The target is the meromycolate extension acyl carrier protein from Alphaproteobacteria.

Target sequence: MTREAIFNDLNEIFADVLDLGDLSLTEATIADDVEEWDSLSHIRLVVSIEQHYGFKFTTAEIEALKSVGDLVDCIQKKTG

Starting nanobody, numbered sequentially along its chain: EVQLVESGGGLVQPGGSLRLSCTASGMPYVPLEMGWYRQAPGNQRELAATIDLDGDTNYADSVKGRFTISRDKNTVYLQMNSLKPEDTAVYYCHLRAAFLTPEPLHYWGQGTQVTVSS

Here is the predicted structure of the unmutated complex.
Amino acid sequence: MTREAIFNDLNEIFADVLDLGDLSLTEATIADDVEEWDSLSHIRLVVSIEQHYGFKFTTAEIEALKSVGDLVDCIQKKTG
Amino acid sequence: EVQLVESGGGLVQPGGSLRLSCTASGMPYVPLEMGWYRQAPGNQRELAATIDLDGDTNYADSVKGRFTISRDKNTVYLQMNSLKPEDTAVYYCHLRAAFLTPEPLHYWGQGTQVTVSS
Repeated sequence: MTREAIFNDLNEIFADVLDLGDLSLTEATIADDVEEWDSLSHIRLVVSIEQHYGFKFTTAEIEALKSVGDLVDCIQKKTG
Repeated sequence: EVQLVESGGGLVQPGGSLRLSCTASGMPYVPLEMGWYRQAPGNQRELAATIDLDGDTNYADSVKGRFTISRDKNTVYLQMNSLKPEDTAVYYCHLRAAFLTPEPLHYWGQGTQVTVSS
């Protein structure tokens, strides 16, 4: 998948999970940049991404996700 | 706010057993690894046992075969069998978490005392 397609998917997933009307993720976005991030957000986001793309993250993969850019890289590798 | 609530410590005779538990709440990141570190007086804090998201475990050589770590969602358990006086220490729950964080985050419990004495 292209990076643009993955960013479009993630914008929709994050907006839905976080109940946001307008969200534009960037390569540099981290969890602290998102105001609606609460104690359930990480579980719901991880599960939603896994269900959307049909894979599971490993411990090492999640630990390496320092930003949304890293998340897009990881999704690209696992779907490509 | 993140809270690690520990329980299960106490005084036990050599050869006895204890089961420690630790529950994480308020965690905004993915709990990658949970476990137990221990510190006896005058010593550095050392790993006793950890378990990660994939179910992979890591044990200190000194506890292998006697301690068993397990995890159920945000709760980690340490079954400690065949306890020895050298297992006497404060046991600290530890949680390593991440997900879209520049560095992993580390959280510690307040510690629970385990004393093995005849």

Every structure and binding outcome here is a computational prediction, not a measurement.

Problem: The starting nanobody is the incumbent, the best design so far. In its CDR3, R96 forms a salt bridge with target E63, and L100 nestles among target F14, I30, A31, W37, S67, V68 and L71. How does a candidate with R96K and L100R compare?

Solution: It is predicted to bind far worse, with no reliable pose. Burying a charge in the largely hydrophobic pocket around L100 is probably costly, though the shorter lysine may share the blame.

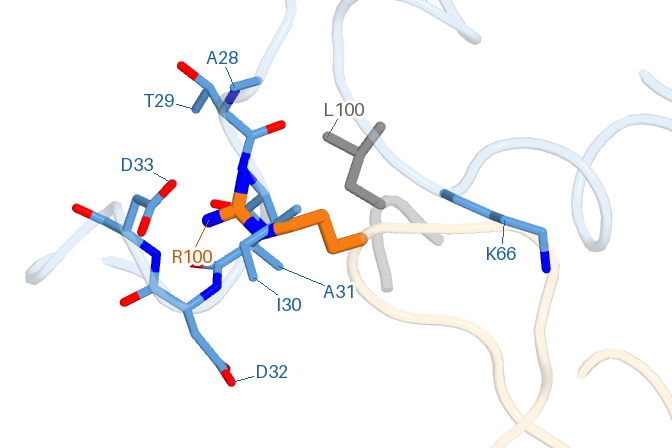
L100R overlaid on the earlier pose near target I30, A31 and K66, with the old side chain gray, the new one orange and target residues blue. Only one of the repeated predictions is pictured each time, with dashes for its possible hydrogen bonds; the text counts only contacts that most of the models share.

Problem: Binder P31 in CDR1 grazes target H42, and P104 in CDR3 grazes target E63. What follows from P31A with P104T?

Solution: By the model, this candidate is more likely to bind, and it becomes the incumbent. Binder T104 rests against target E63 and hydrogen-bonds to it, which proline's side chain cannot do. The new alanine makes no lasting contact, while binder Y29 gains packing on target A31. The hydrogen bond is a plausible cause, but neither substitution is tested alone.

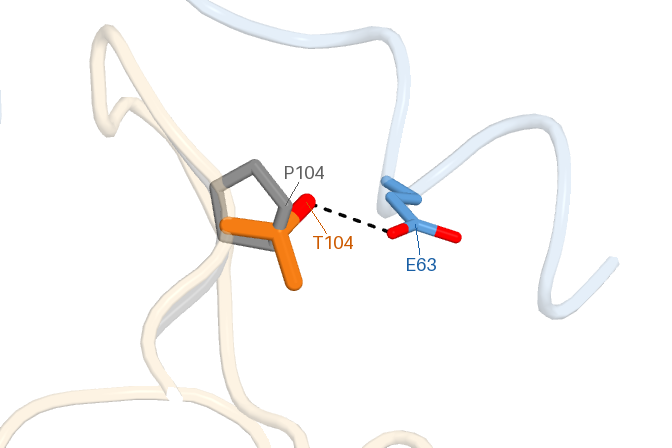
P104T beside target E63.

Problem: In CDR1, Y29 touches target A31 and hydrogen-bonds to target D32 and, through a backbone bond, H42. Binder V30 lies against target H42 and I62. What do Y29H and V30W do?

Solution: Predicted binding is much worse, and the model finds no convincing pose. Tryptophan may be too bulky for valine's place, although the histidine could also contribute.

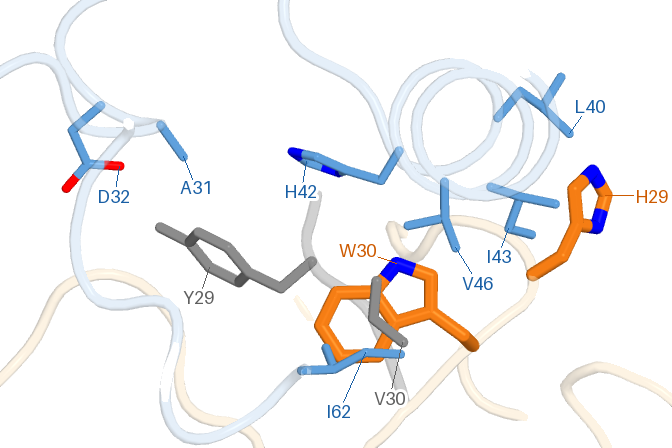
Y29H and V30W overlaid on the earlier pose near target D32, H42 and I62.

Problem: Binder L32 in CDR1 sits against target T59, I62 and E63, while A98 in CDR3 just reaches E63. How does L32F with A98L fare?

Solution: The candidate is far less likely to bind, by the model, and its placement is uncertain. Both side chains grow beside the same target helix, so crowding by either is a reasonable guess.

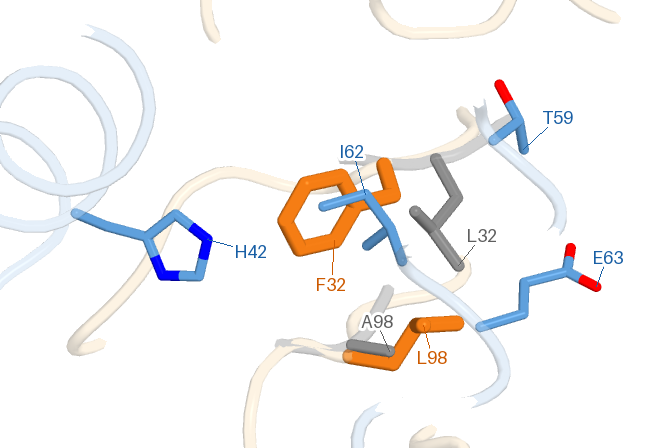
L32F and A98L near target T59, I62 and E63.

Problem: Y29F removes the hydroxyl from the tyrosine that contacts target A31, D32 and H42. P102Q replaces a CDR3 proline resting on target I30. What is the result?

Solution: The pair is predicted to bind much worse. Binder Q102 keeps the I30 contact and hydrogen-bonds to the backbone of target K66, and L100 gains packing on target L65. However, F29 merely leans on target H42, binder P28 loses its backbone hydrogen bond to target W37, and V30 leaves target I62. Weaker CDR1 anchoring may outweigh the gains.

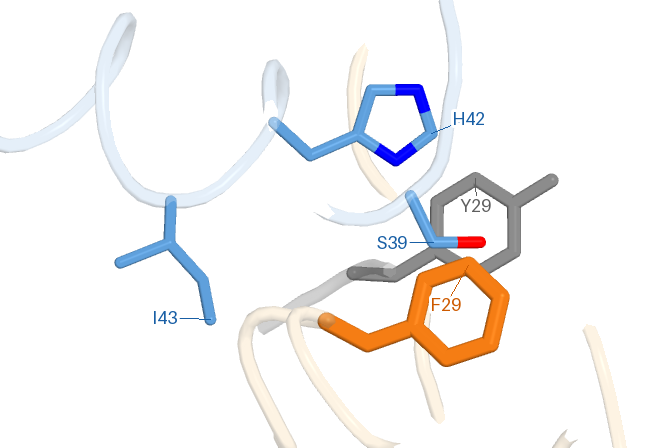
Y29F near target S39, H42 and I43, with the old binder overlaid on the new pose.

Problem: Binder M27 in CDR1 shares a backbone hydrogen bond with target S39, and L100 occupies the pocket lined by target F14, W37, V68 and L71. What about M27I with L100A?

Solution: The model rates binding far less likely and offers no dependable pose. Alanine would leave much of the pocket empty, though its effect cannot be separated from the isoleucine's.

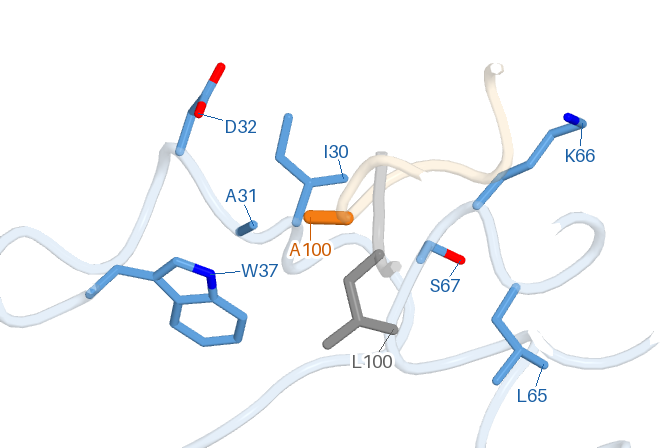
L100A overlaid on the earlier pose near target A31, W37 and L65.

Problem: In CDR2, L53 has a backbone hydrogen bond with target T59. Binder R96 pairs with target E63. How do L53N and R96H change the prediction?

Solution: Binding is predicted to be far worse. Binder H96 makes a hydrogen bond in place of the salt bridge, N53 only brushes target T59 and I62, and binder D52 and D54 lose contacts with T59. New contacts from binder P28 to target A31 and binder T101 to target K66 apparently cannot offset the looser hold on the T59 and E63 helix.

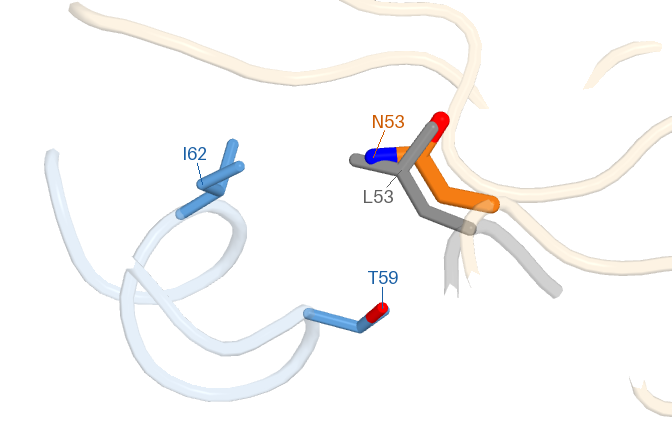
L53N beside target T59 and I62.

Problem: Besides filling its pocket, binder L100 forms backbone hydrogen bonds with target A31 and L65. What does L100Y do alone?

Solution: This candidate is much less likely to bind, by the model, with no trustworthy pose. The pocket probably cannot accommodate a longer, rigid ring with a polar tip.

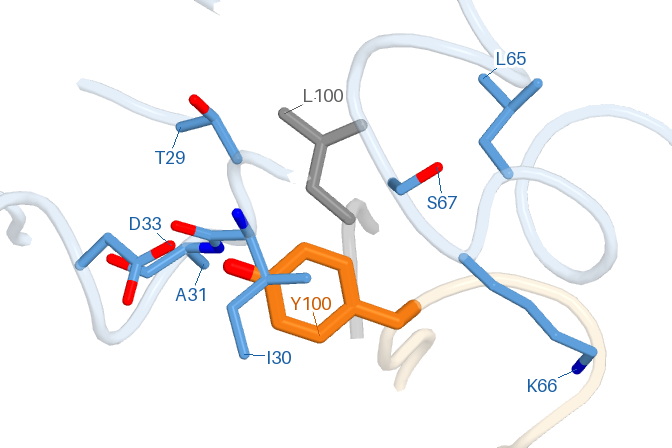
L100Y overlaid on the earlier pose near target I30, A31 and L65.

Problem: R96Y puts an aromatic ring in place of the arginine that pairs with target E63. How does it compare?

Solution: It is predicted to bind far worse. Tyrosine hardly reaches E63, binder T104 stops packing there, and binder D54 loses a backbone hydrogen bond with target T59. Since the candidates carrying lysine and histidine also fare badly, arginine's reach and charge together may be what suits this glutamate.

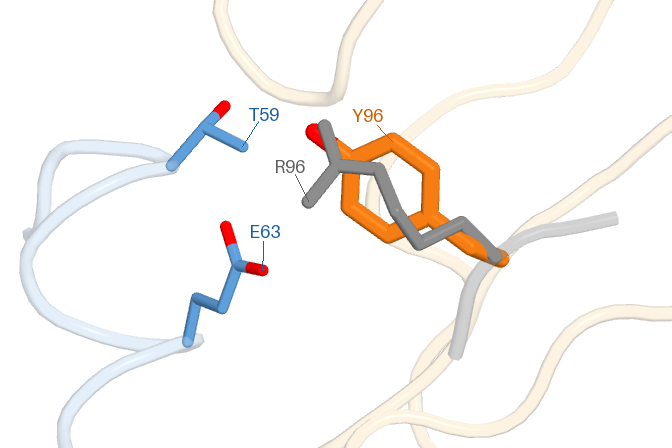
R96Y near target T59 and E63.

Problem: L100G removes the side chain that contacts target F14, W37, V68 and L71. What happens?

Solution: By the model, binding becomes far less likely, and no credible pose emerges. Glycine can still make backbone hydrogen bonds, but it would empty the pocket and loosen the loop. Together with the other replacements here, this suggests a need for a medium-sized hydrophobic side chain.

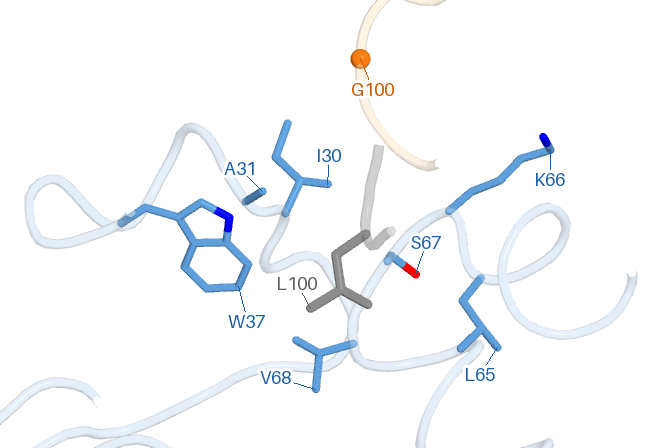
L100G overlaid on the earlier pose near target A31, W37 and V68.

Problem: Binder P102 rests on I30 in a target loop. How does P102F fare?

Solution: Predicted binding is much worse, without a well-defined pose. Proline restricts the backbone and may hold CDR3 in shape, which would also fit the poor result of the candidate containing P102Q.

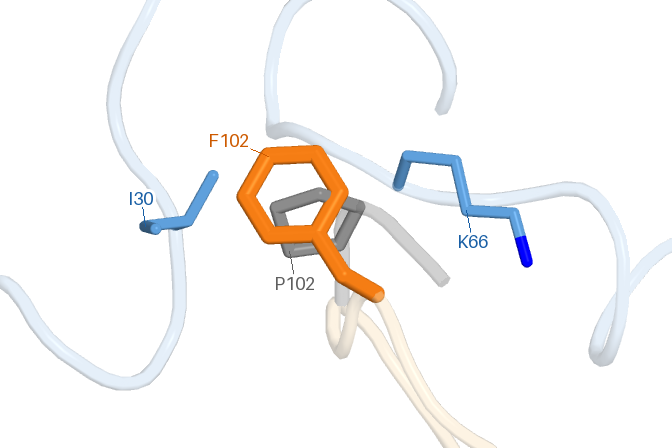
P102F near target I30 and K66.

Problem: In CDR3, T101 lightly touches target L65 and K66, while T104 packs against and hydrogen-bonds to target E63. What do T101Q and T104S bring?

Solution: The model makes this candidate far less likely to bind. Binder Q101 makes only glancing contacts, and S104 scarcely meets E63 despite keeping a hydroxyl. Binder Y29 also loses its packing on target A31, and F99 on target I62. Threonine's methyl group may help position the hydroxyl at 104, but the glutamine could also be responsible.

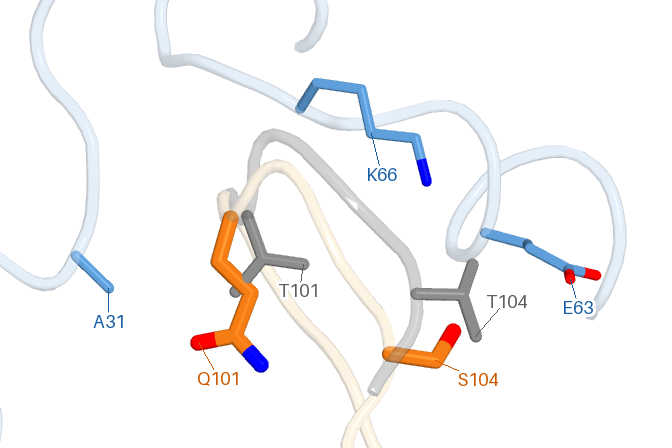
T101Q and T104S near target A31, E63 and K66.

Problem: Binder P28 in CDR1 has a backbone hydrogen bond to target W37. In CDR3, F99 packs among target W37, L45, V46, I62 and L65. What is expected of P28F with F99M?

Solution: The candidate is predicted to bind far worse. Binder F28 only skims target S39 and L40, and M99 only skims target A31 and H42. Binder Y29 loses its bond to H42, and T104 its packing on target E63. Losing the ring from that hydrophobic patch probably matters, though F99M is not isolated.

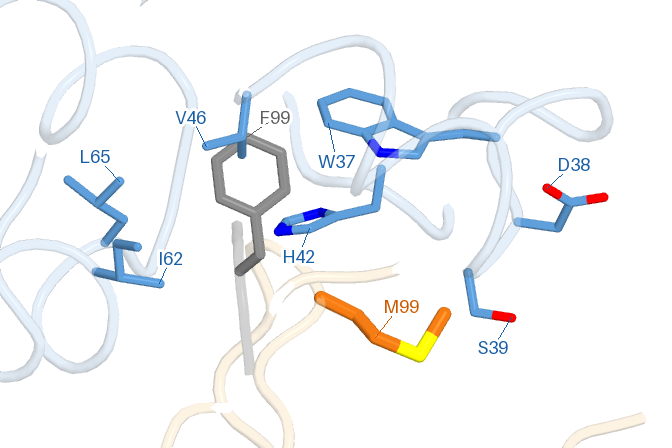
F99M near target W37, V46, I62 and L65.

Problem: Y29N puts a small amide where the binder's tyrosine contacts target A31, D32 and H42. How does it compare?

Solution: It is less likely to bind, by the model. Asparagine packs on H42 but keeps neither of tyrosine's hydrogen bonds. Binder A98 gains packing on target E63, but V30 leaves target I62, and both P28 and F99 lose their hold on target W37. The cost may lie in disturbing these neighbors.

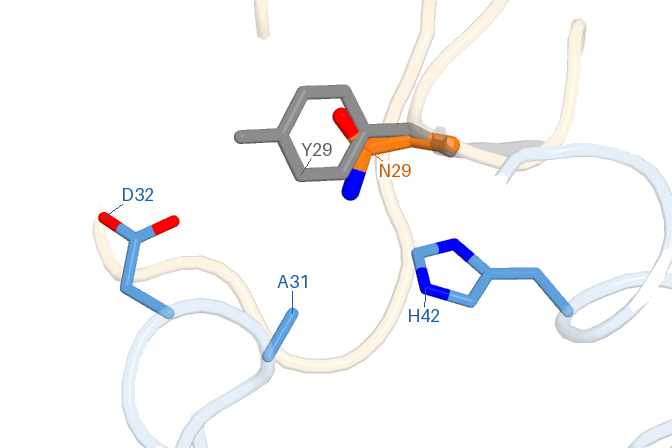
Y29N near target A31, D32 and H42.

Problem: Y29T puts a short, branched side chain at the same position, again replacing the tyrosine that contacts target A31, D32 and H42. What follows?

Solution: This candidate is predicted to bind better and becomes the incumbent. Threonine gives up A31 and D32 but keeps the backbone hydrogen bond to H42. Binder A98 gains packing on target E63, while V30 loses target I62 and D54 loses a backbone bond with target T59. Unlike phenylalanine and asparagine, threonine preserves the bond from binder P28 to target W37, so backbone geometry may matter more than reaching D32. The contacts do not fully explain the gain over tyrosine.

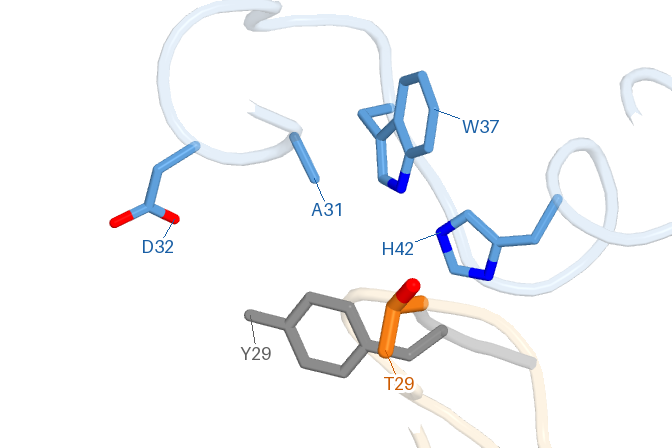
Y29T near target A31, D32, W37 and H42.

Problem: In the incumbent, T101 makes faint contact with target A31, L65 and K66. What does T101W do?

Solution: Binding is much less likely, by the model. Yet tryptophan packs on target A31 and D32 and forms a backbone hydrogen bond with target K66. These contacts do not explain the loss, though a larger side chain might strain the loop beside binder L100.

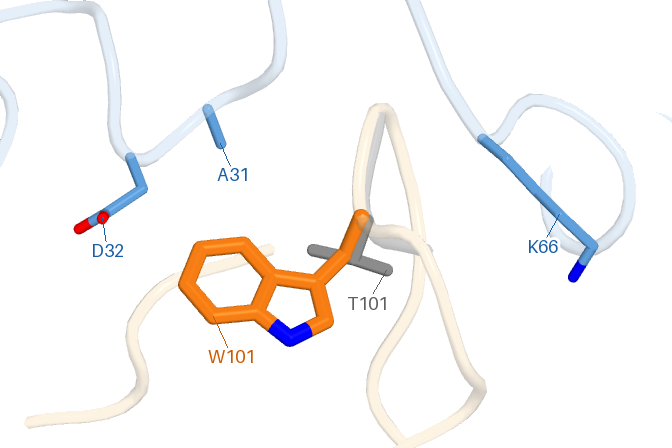
T101W near target A31, D32 and K66.

The best design overall carries Y29T, P31A and P104T. It has a confidently modelled interface and is predicted to bind better than the starting nanobody.

Final sequence: EVQLVESGGGLVQPGGSLRLSCTASGMPTVALEMGWYRQAPGNQRELAATIDLDGDTNYADSVKGRFTISRDKNTVYLQMNSLKPEDTAVYYCHLRAAFLTPETLHYWGQGTQVTVSS

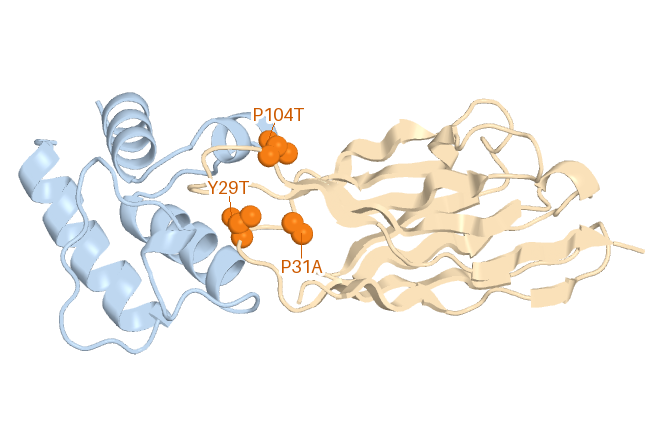
The final complex, with the target pale blue, the binder pale orange and side chains that differ from the start as orange spheres.

The predictions favor a hydrophobic anchor in CDR3. Leucine at binder position 100 fills the pocket formed by target F14, A31, W37, S67, V68 and L71, while phenylalanine at 99 covers target W37, L45, V46, I62 and L65. Proline at 102 rests on target I30 and probably steadies the loop.

Target E63 is best served, in the model, by arginine at binder position 96 and threonine at 104, which supply a salt bridge and a hydrogen bond. Binder L32 packs on the same helix, and D52 and D54 in CDR2 hold target T59. In CDR1, the predictions favor proline at 28 and threonine at 29, keeping backbone hydrogen bonds to target W37 and H42.

They disfavor shrinking or enlarging binder L100, replacing R96, and placing large rings at 101 or 102. Charge at 100 and added bulk at 30, 32 or 98 also look unfavorable, though these appear only in paired substitutions. Extra contacts alone do not ensure better predicted binding.